Q: A phenylalanine on a loop of the target, 8-oxo-dGTP diphosphatase, sits against a helical minibinder of 93 residues. What surrounds it?

Target: MKKVINVVGAIIFSDNKILCAQRSEKMSLPLMWEFPGGKAEKNEIEKDALIREIREEMKCDLIVGDKVITTEHEYDFGIVRLTTYKCTLNKELPTLTEHKSIEWLSINELDKLNWAPADIPAVNKIMTEG

Starting binder: NLTMPERVAMLAEEAREALRRVLSSPDAEEKARRLIEAVRGNRKLAQAGREALEEYQETGDPEEGVQEAAYLINEGDADELERLLRALRAVEQ

Predicted structure:
């Protein structure tokens, strides 16, 4: 039985646009797009994990809102359970630290990007429900 | 000659296998602590090492430790994975 790995992702809204982050050429799934986030630590509350991850990756503070969707995606090494949340920014704009680039897109532009497979259900849900 | 995606996948697999060997050794906890110190300058690699050690300590099972770290390892870029592999091989001695 494969281990379930809890991962959180932030759908960050600013001025009616959503922050999209691109994976670097040197990573798995190179140049594909994702919502920023990362693995929740054992016993860490998901919203706290998300705030911690975005501070580390983008040097900004999140206000975490409603859950969008939880999905599971099976890989060789385990089952990734990705939970995404609607978020806004408290003060600072994001800075790149680990991603190749970022884009701010309106909801109806999201399907123009080549999304990582695990992120696609959240993209679809946001595009249909706003 | 491997593409970058193939190289990243190979490095991640090798890192997971090396971590399995470290956690399967008689002095696994000391080796894992040395690994964490060796990669402490990289937050994701250090997190992977700490979570692997913690899970191993709780379960006594090297495979559980490897699986706990696997996501973070697989999220590493090629440079990070080469660094992780060097650190793993160094503590394995």

A: That is the target's Phe77, which forms a nonpolar patch with Ile5, Val7 and Val80. The site also has basic residues, including Lys3, Lys26 and Lys39, and a helix rich in glutamates. All structures and outcomes here are computed, not measured. Substitutions are in the binder, and each mutant is compared with the incumbent, the best design so far.

Q: If we swap in L72Y, does the predicted hold on the target change?

A: Not really. In helix 4, tyrosine lies against the target's Lys39 as leucine does, so the ring seems to add little. Leu72 stays.

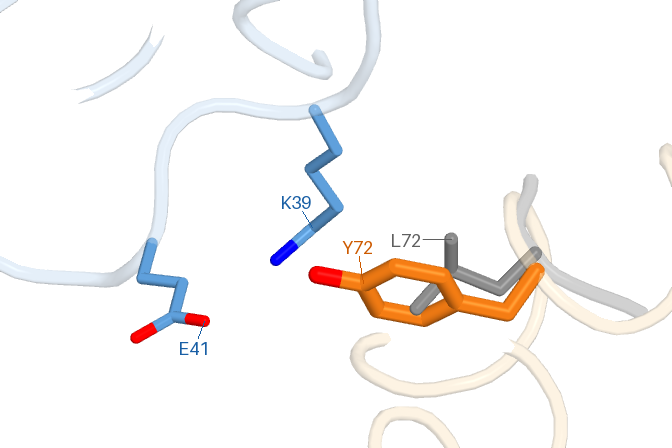
L72Y near the target's Lys39 and Glu41, with the old side chain gray, the new one orange and target residues blue. Throughout, dashed lines are the polar contacts of just the one model drawn; the text goes by what most predictions agree on, which may be fewer bonds.

Q: Assume Q67E is introduced. Is binding predicted to drop?

A: No, it stays level. Gln67, in helix 4, rests against the target's Lys3, while glutamate only grazes Lys3 and Phe77. The new charge finds no salt bridge, and the incumbent stands.

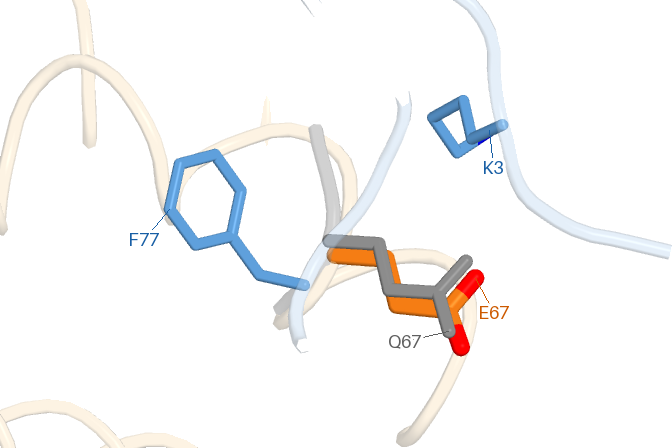
Q67E with the target's Lys3 and Phe77.

Q: Is it true that E64Q is expected to bind more poorly than the incumbent?

A: No, predicted binding is comparable. Removing this helix 4 charge breaks a salt bridge to the target's Lys3, perhaps harmlessly because the binder's Glu55 and Glu68 also pair with that lysine. Glu64 stays.

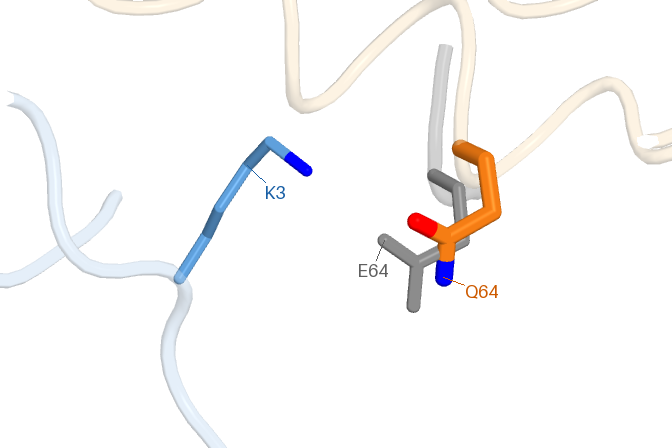
E64Q beside the target's Lys3.

Q: Do V8Y, R43H and A78N together make a weaker binder in the model?

A: Yes, far weaker. In helix 3, Arg43 forms salt bridges with the target's Glu53, Glu56, Glu57 and Glu98, whereas the shorter, mostly neutral histidine reaches only Glu56. Tyr8 in helix 1 touches the target's Ser28 but loses Met27, and Asn78 in helix 5 keeps the backbone hydrogen bond to the target's Lys26. The lost charge is a plausible cause, though no substitution is isolated.

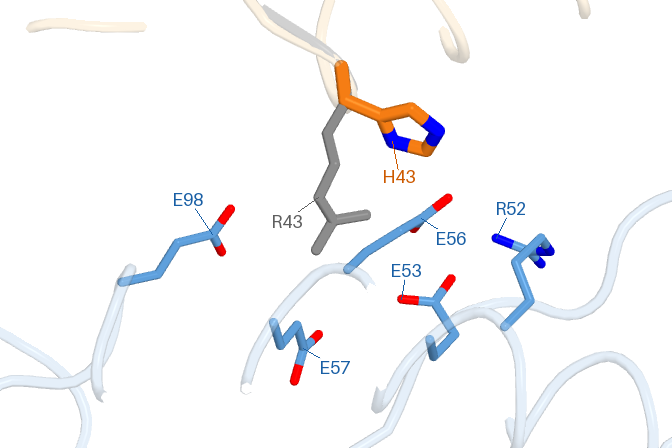
R43H with the target's Arg52, Glu53, Glu56, Glu57 and Glu98.

Q: With R50E, E75R and A78L, is the modelled grip any different?

A: It is about the same, so the incumbent remains. In helix 4, Glu75 pairs with the target's Arg23 while lying near its Glu34. Arginine reverses that arrangement, pairing with Glu34 near Arg23, and touches the target's Met27. Position 50 in helix 3 loses a marginal contact, and Leu78 keeps the backbone bond. The binder's Arg43 also sheds most of its salt bridges, so they may not all be needed.

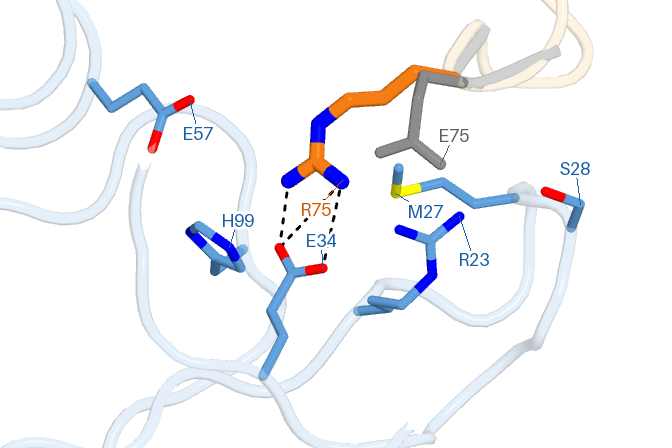
E75R among the target's Arg23, Met27, Ser28, Glu34, Glu57 and His99.

Q: Suppose D79Q is made. Does predicted binding fall?

A: Yes, it falls. Asp79, in helix 5, forms a salt bridge with the target's Lys26, and neutral glutamine makes no lasting contact. That charge pair appears to matter.

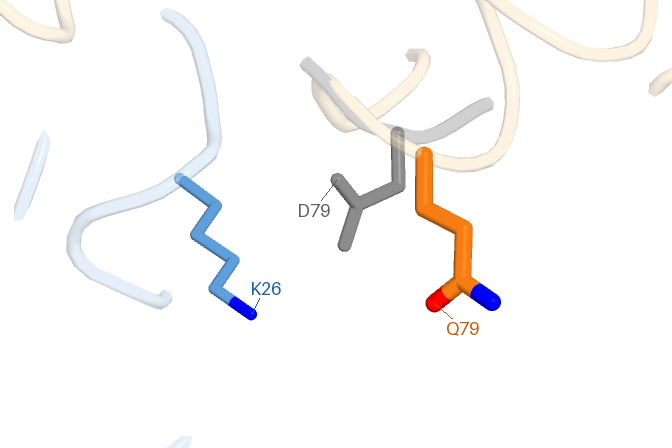
D79Q near the target's Lys26.

Q: My colleague thinks E75F would be predicted to bind less well. Is that so?

A: Yes, the prediction agrees. Phenylalanine touches the target's Tyr75 and Phe77 and makes a backbone hydrogen bond to its Arg23, but the salt bridge is gone. Since the arginine mutant holds level, this spot near the target's Arg23 and Glu34 may want a charge of either sign.

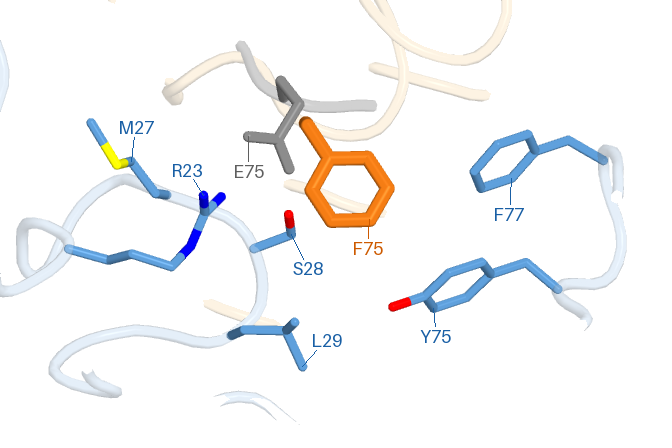
E75F with the target's Arg23, Met27, Ser28, Leu29, Tyr75 and Phe77.

Q: Does N74F weaken the computed binding?

A: No, it strengthens it, and this mutant becomes the incumbent. Asn74, in helix 4, touches the target's Phe77 and bonds through its backbone to Ser28. Phenylalanine keeps both contacts and also nestles against the target's Ser28, Leu29 and Tyr75. Covering that largely nonpolar surface probably explains the gain.

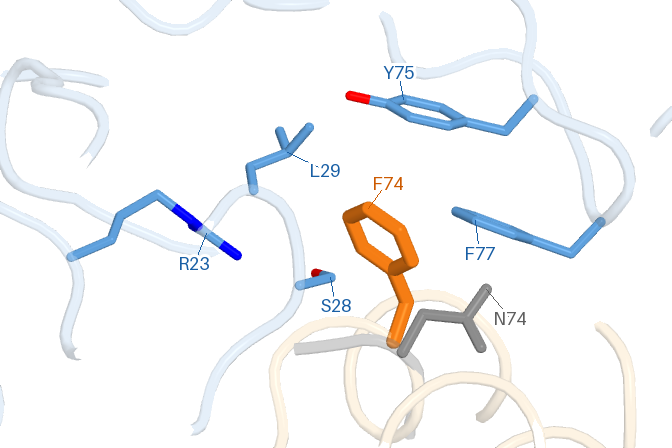
N74F with the target's Arg23, Ser28, Leu29, Tyr75 and Phe77.

Q: If Q67E goes into this incumbent, does the predicted hold change?

A: Not appreciably. Glutamate leans on the target's Lys3 just as glutamine does, again without a salt bridge. The incumbent is unchanged.

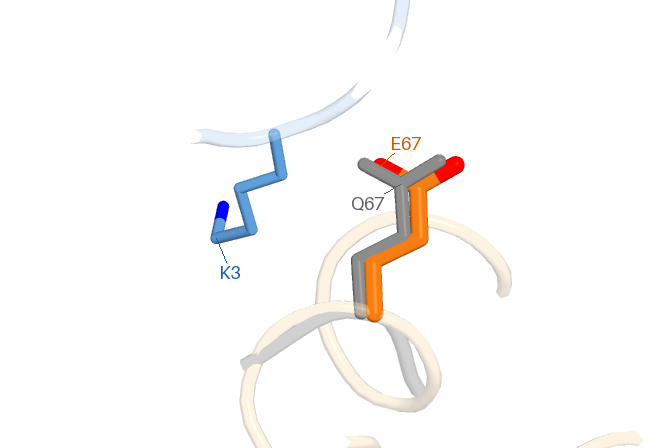
Q67E beside the target's Lys3.

Q: Assume E51M, E68Y and A78E are introduced. Is binding expected to drop?

A: Yes, it is predicted to drop. Glu51 in helix 3 and Glu68 in helix 4 both pair with the target's Lys39, and Glu68 also with Lys3. Methionine and tyrosine still touch Lys39, and tyrosine bonds to the backbone of the target's Lys42, but those salt bridges vanish. Glu78 keeps the backbone bond. Stripping acids from a basic patch may be the cost.

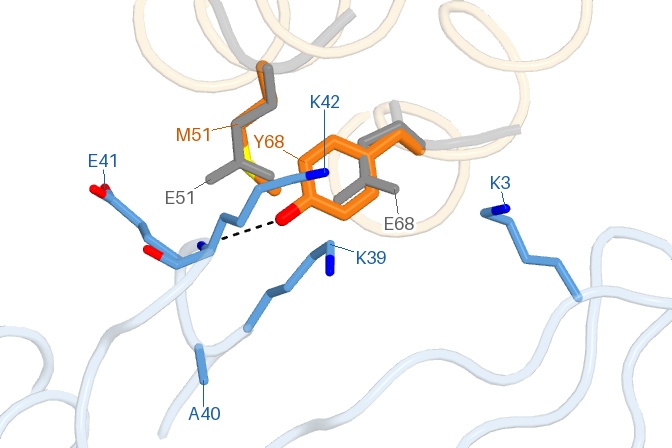
E68Y and E51M with the target's Lys3, Lys39, Ala40, Glu41 and Lys42.

Q: Is the mutant with R50Y, A70I and Y71F predicted to bind more poorly than the incumbent?

A: Yes, much more poorly. Tyr50 loses the salt bridge that Arg50 makes with the target's Glu41 in the incumbent, and some pairings with its Lys3 and Glu57 lapse too. In helix 4, Ile70 still meets the target's Phe77, and Phe71 keeps tyrosine's contacts with Ile5, Val7, Lys39, Phe77 and Val80. Added bulk or the missing hydroxyl could matter, but the contacts do not clearly explain so large a fall.

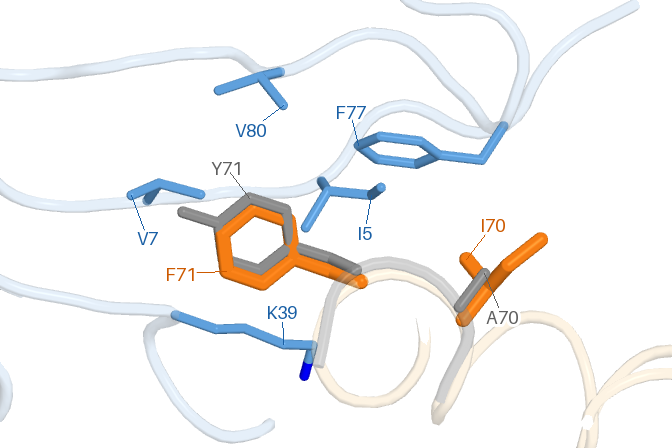
Y71F and A70I with the target's Ile5, Val7, Lys39, Phe77 and Val80.

Q: Does F74H make this a weaker binder in the model?

A: Yes, a weaker one. Histidine retains the backbone bond to the target's Ser28 and the contact with Phe77, but no longer reaches Leu29 or Tyr75. It behaves much like the original asparagine, suggesting that a smaller, polar ring cannot stand in for phenylalanine.

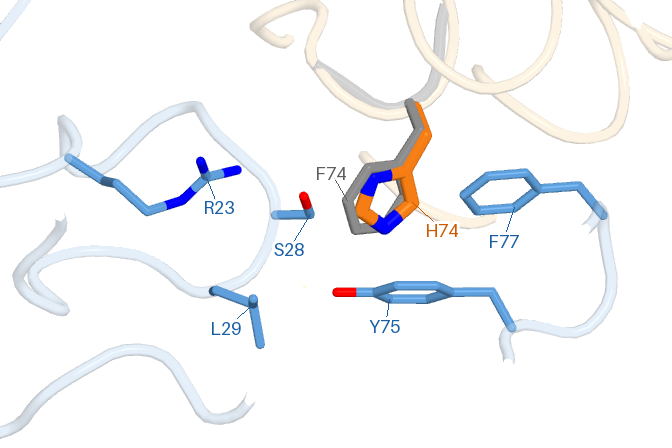
F74H with the target's Arg23, Ser28, Leu29, Tyr75 and Phe77.

Q: If we swap in K44Y, E51Y and E58Q, is the predicted hold different?

A: Yes, it loosens. These helix 3 residues give up salt bridges to the target's Glu98, Lys39 and Lys42, respectively. In exchange, Tyr44 hydrogen bonds to the target's Glu57 and Glu98, Tyr51 to Glu41, and Gln58 to Lys42. Taken together, the neutral bonds seem a poor trade.

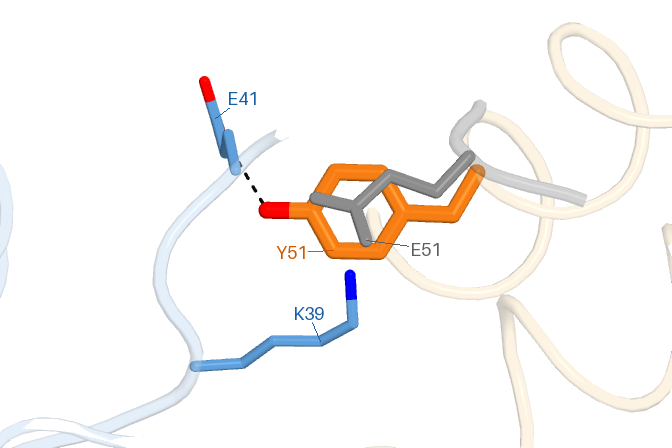
E51Y with the target's Lys39 and Glu41.

Q: Suppose E75D is made. Is binding predicted to decline?

A: No, it stays level. The shorter acid still pairs with the target's Arg23 near Glu34, which fits charge mattering more than length here. Glu75 stays.

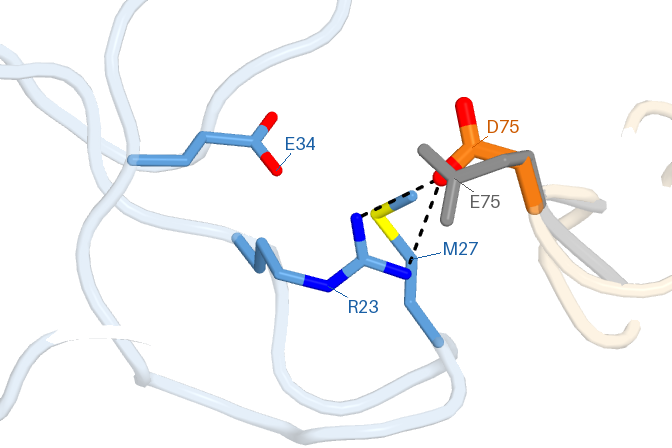
E75D with the target's Arg23, Met27 and Glu34.

Q: Is it true that K44H, Y71I and L72Q together are expected to bind less well?

A: Yes, far less well in the model. Ile71 lacks the ring's reach and loses the target's Val7 and Val80, while Gln72 only brushes Lys39. His44 replaces the salt bridge to the target's Glu98 with a hydrogen bond. Thinner nonpolar packing is a likely contributor, though the effects cannot be separated.

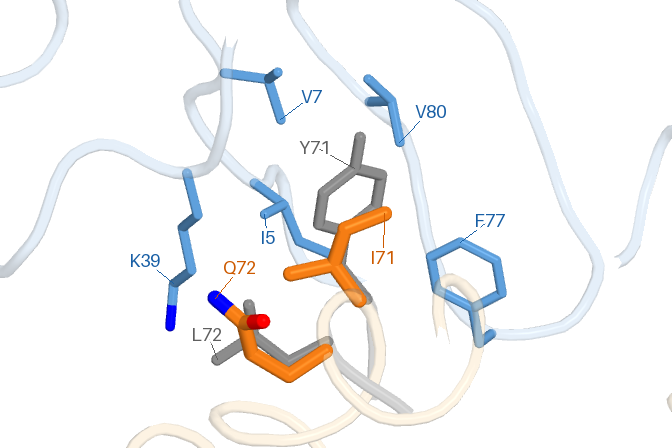
Y71I and L72Q with the target's Ile5, Val7, Lys39, Phe77 and Val80.

Q: Does E80Q weaken predicted binding?

A: No, it is equivalent. This helix 5 position has no lasting target contact with either side chain. The binder's Lys44 picks up salt bridges to the target's Glu53 and Glu57 without evident benefit, and the incumbent stands.

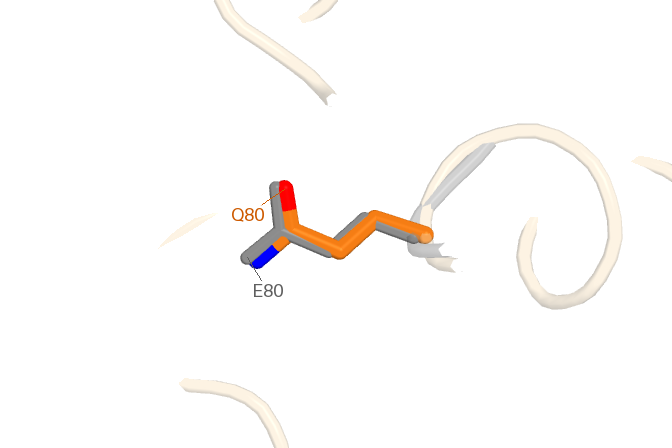
E80Q, with no target residue close enough to draw.

Q: With L45A, E51V and Q67E, does the modelled hold change?

A: Yes, it improves, making this the incumbent. Val51 gives up the salt bridge to the target's Lys39 but packs against Lys39 and Glu41, with no like charge facing Glu41. The binder's Gln47 gains a hydrogen bond to that glutamate. Position 45, in helix 3, has no steady contact before or after, and Glu67 still rests on the target's Lys3.

Q67E alone makes no difference, so the gain may come from L45A, E51V or the combination. Relieved repulsion cannot be the whole story, since methionine and tyrosine at 51 also remove the charge and belong to mutants predicted to be weaker.

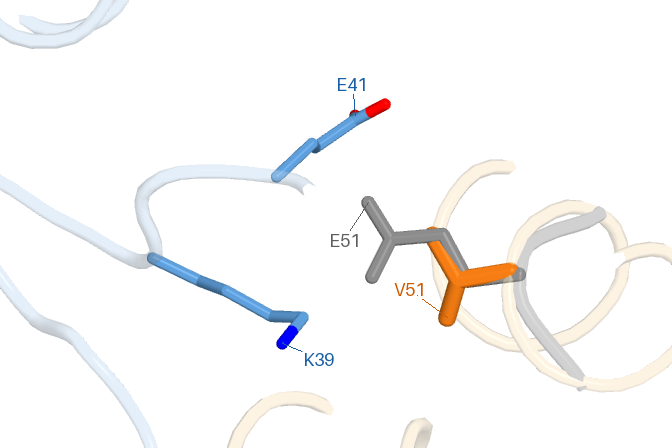
E51V with the target's Lys39 and Glu41.

Q: Assume R43H, Q47E and E58R are introduced. Is binding predicted to drop?

A: Yes, it drops. Along helix 3, His43 loses touch with the target's glutamates, Glu47 trades a hydrogen bond for like charges near the target's Glu41 and Glu53, and Arg58 puts a positive charge by its former partner, Lys42. Each looks electrostatically unfavorable, though their shares are unknown.

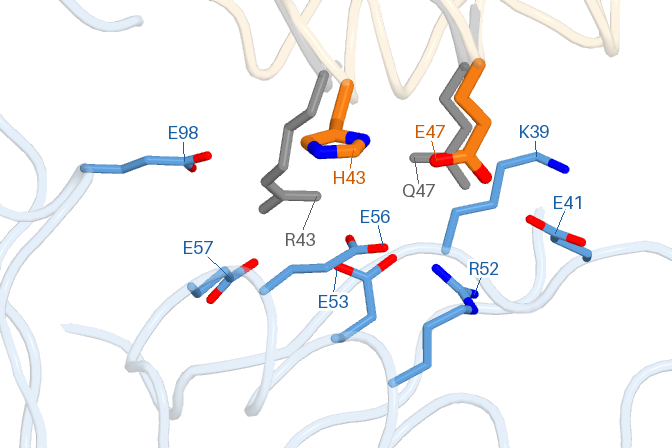
R43H and Q47E with the target's Lys39, Glu41, Arg52, Glu53, Glu56, Glu57 and Glu98.

Q: Is the mutant with V8I, E68S and Y71L expected to bind more poorly than the incumbent?

A: Yes, by a wide predicted margin. Ile8 keeps valine's contacts, but Ser68 is short and uncharged, losing the salt bridges to the target's Lys3 and Lys39. Leu71 loses the target's Val7 and Lys39, and the binder's Phe74 slips off the target's Leu29. Helix 4 seems to suffer in both charge pairing and packing.

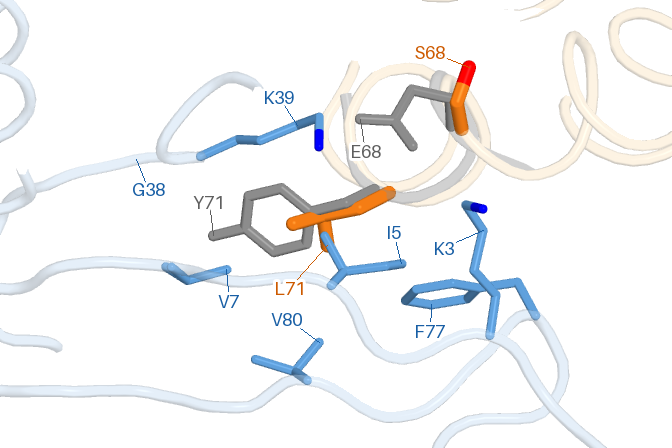
Y71L and E68S with the target's Lys3, Ile5, Val7, Gly38, Lys39, Phe77 and Val80.

Q: Which design comes out best?

A: The one carrying L45A, E51V, Q67E and N74F, which is predicted to bind better than the start, with a confidently modelled interface.

Final binder: NLTMPERVAMLAEEAREALRRVLSSPDAEEKARRLIEAVRGNRKAAQAGRVALEEYQETGDPEEGVEEAAYLIFEGDADELERLLRALRAVEQ

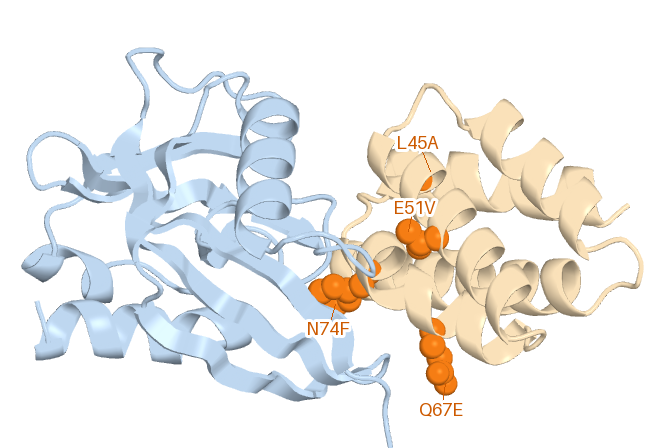
The final complex, with the target pale blue, the binder pale orange and side chains that differ from the start as orange spheres.

Q: What does this target want from a binder?

A: The predictions favor aromatic residues on helix 4 around the target's Phe77. Phenylalanine at binder position 74 has the clearest support, reaching the target's Leu29 and Tyr75 where asparagine and histidine do not. Tyr71 covers the target's Ile5, Val7 and Val80, and every mutant replacing it fares far worse, though always with other substitutions.

Around that core they favor matched charges: the binder's Asp79 for the target's Lys26, and a charged side chain at 75, with either acid serving. Combined substitutions also support keeping the binder's Glu68 by the target's Lys3 and Lys39, and its Arg43 by the acidic helix. Valine suits position 51 in the best combination, while 64, 67, 72 and 80 tolerate the single changes tried.

They argue against a small polar residue at 74, phenylalanine at 75, neutralizing 79 and, less certainly, shrinking 71 or setting like charges against the target's Glu41 and Lys42.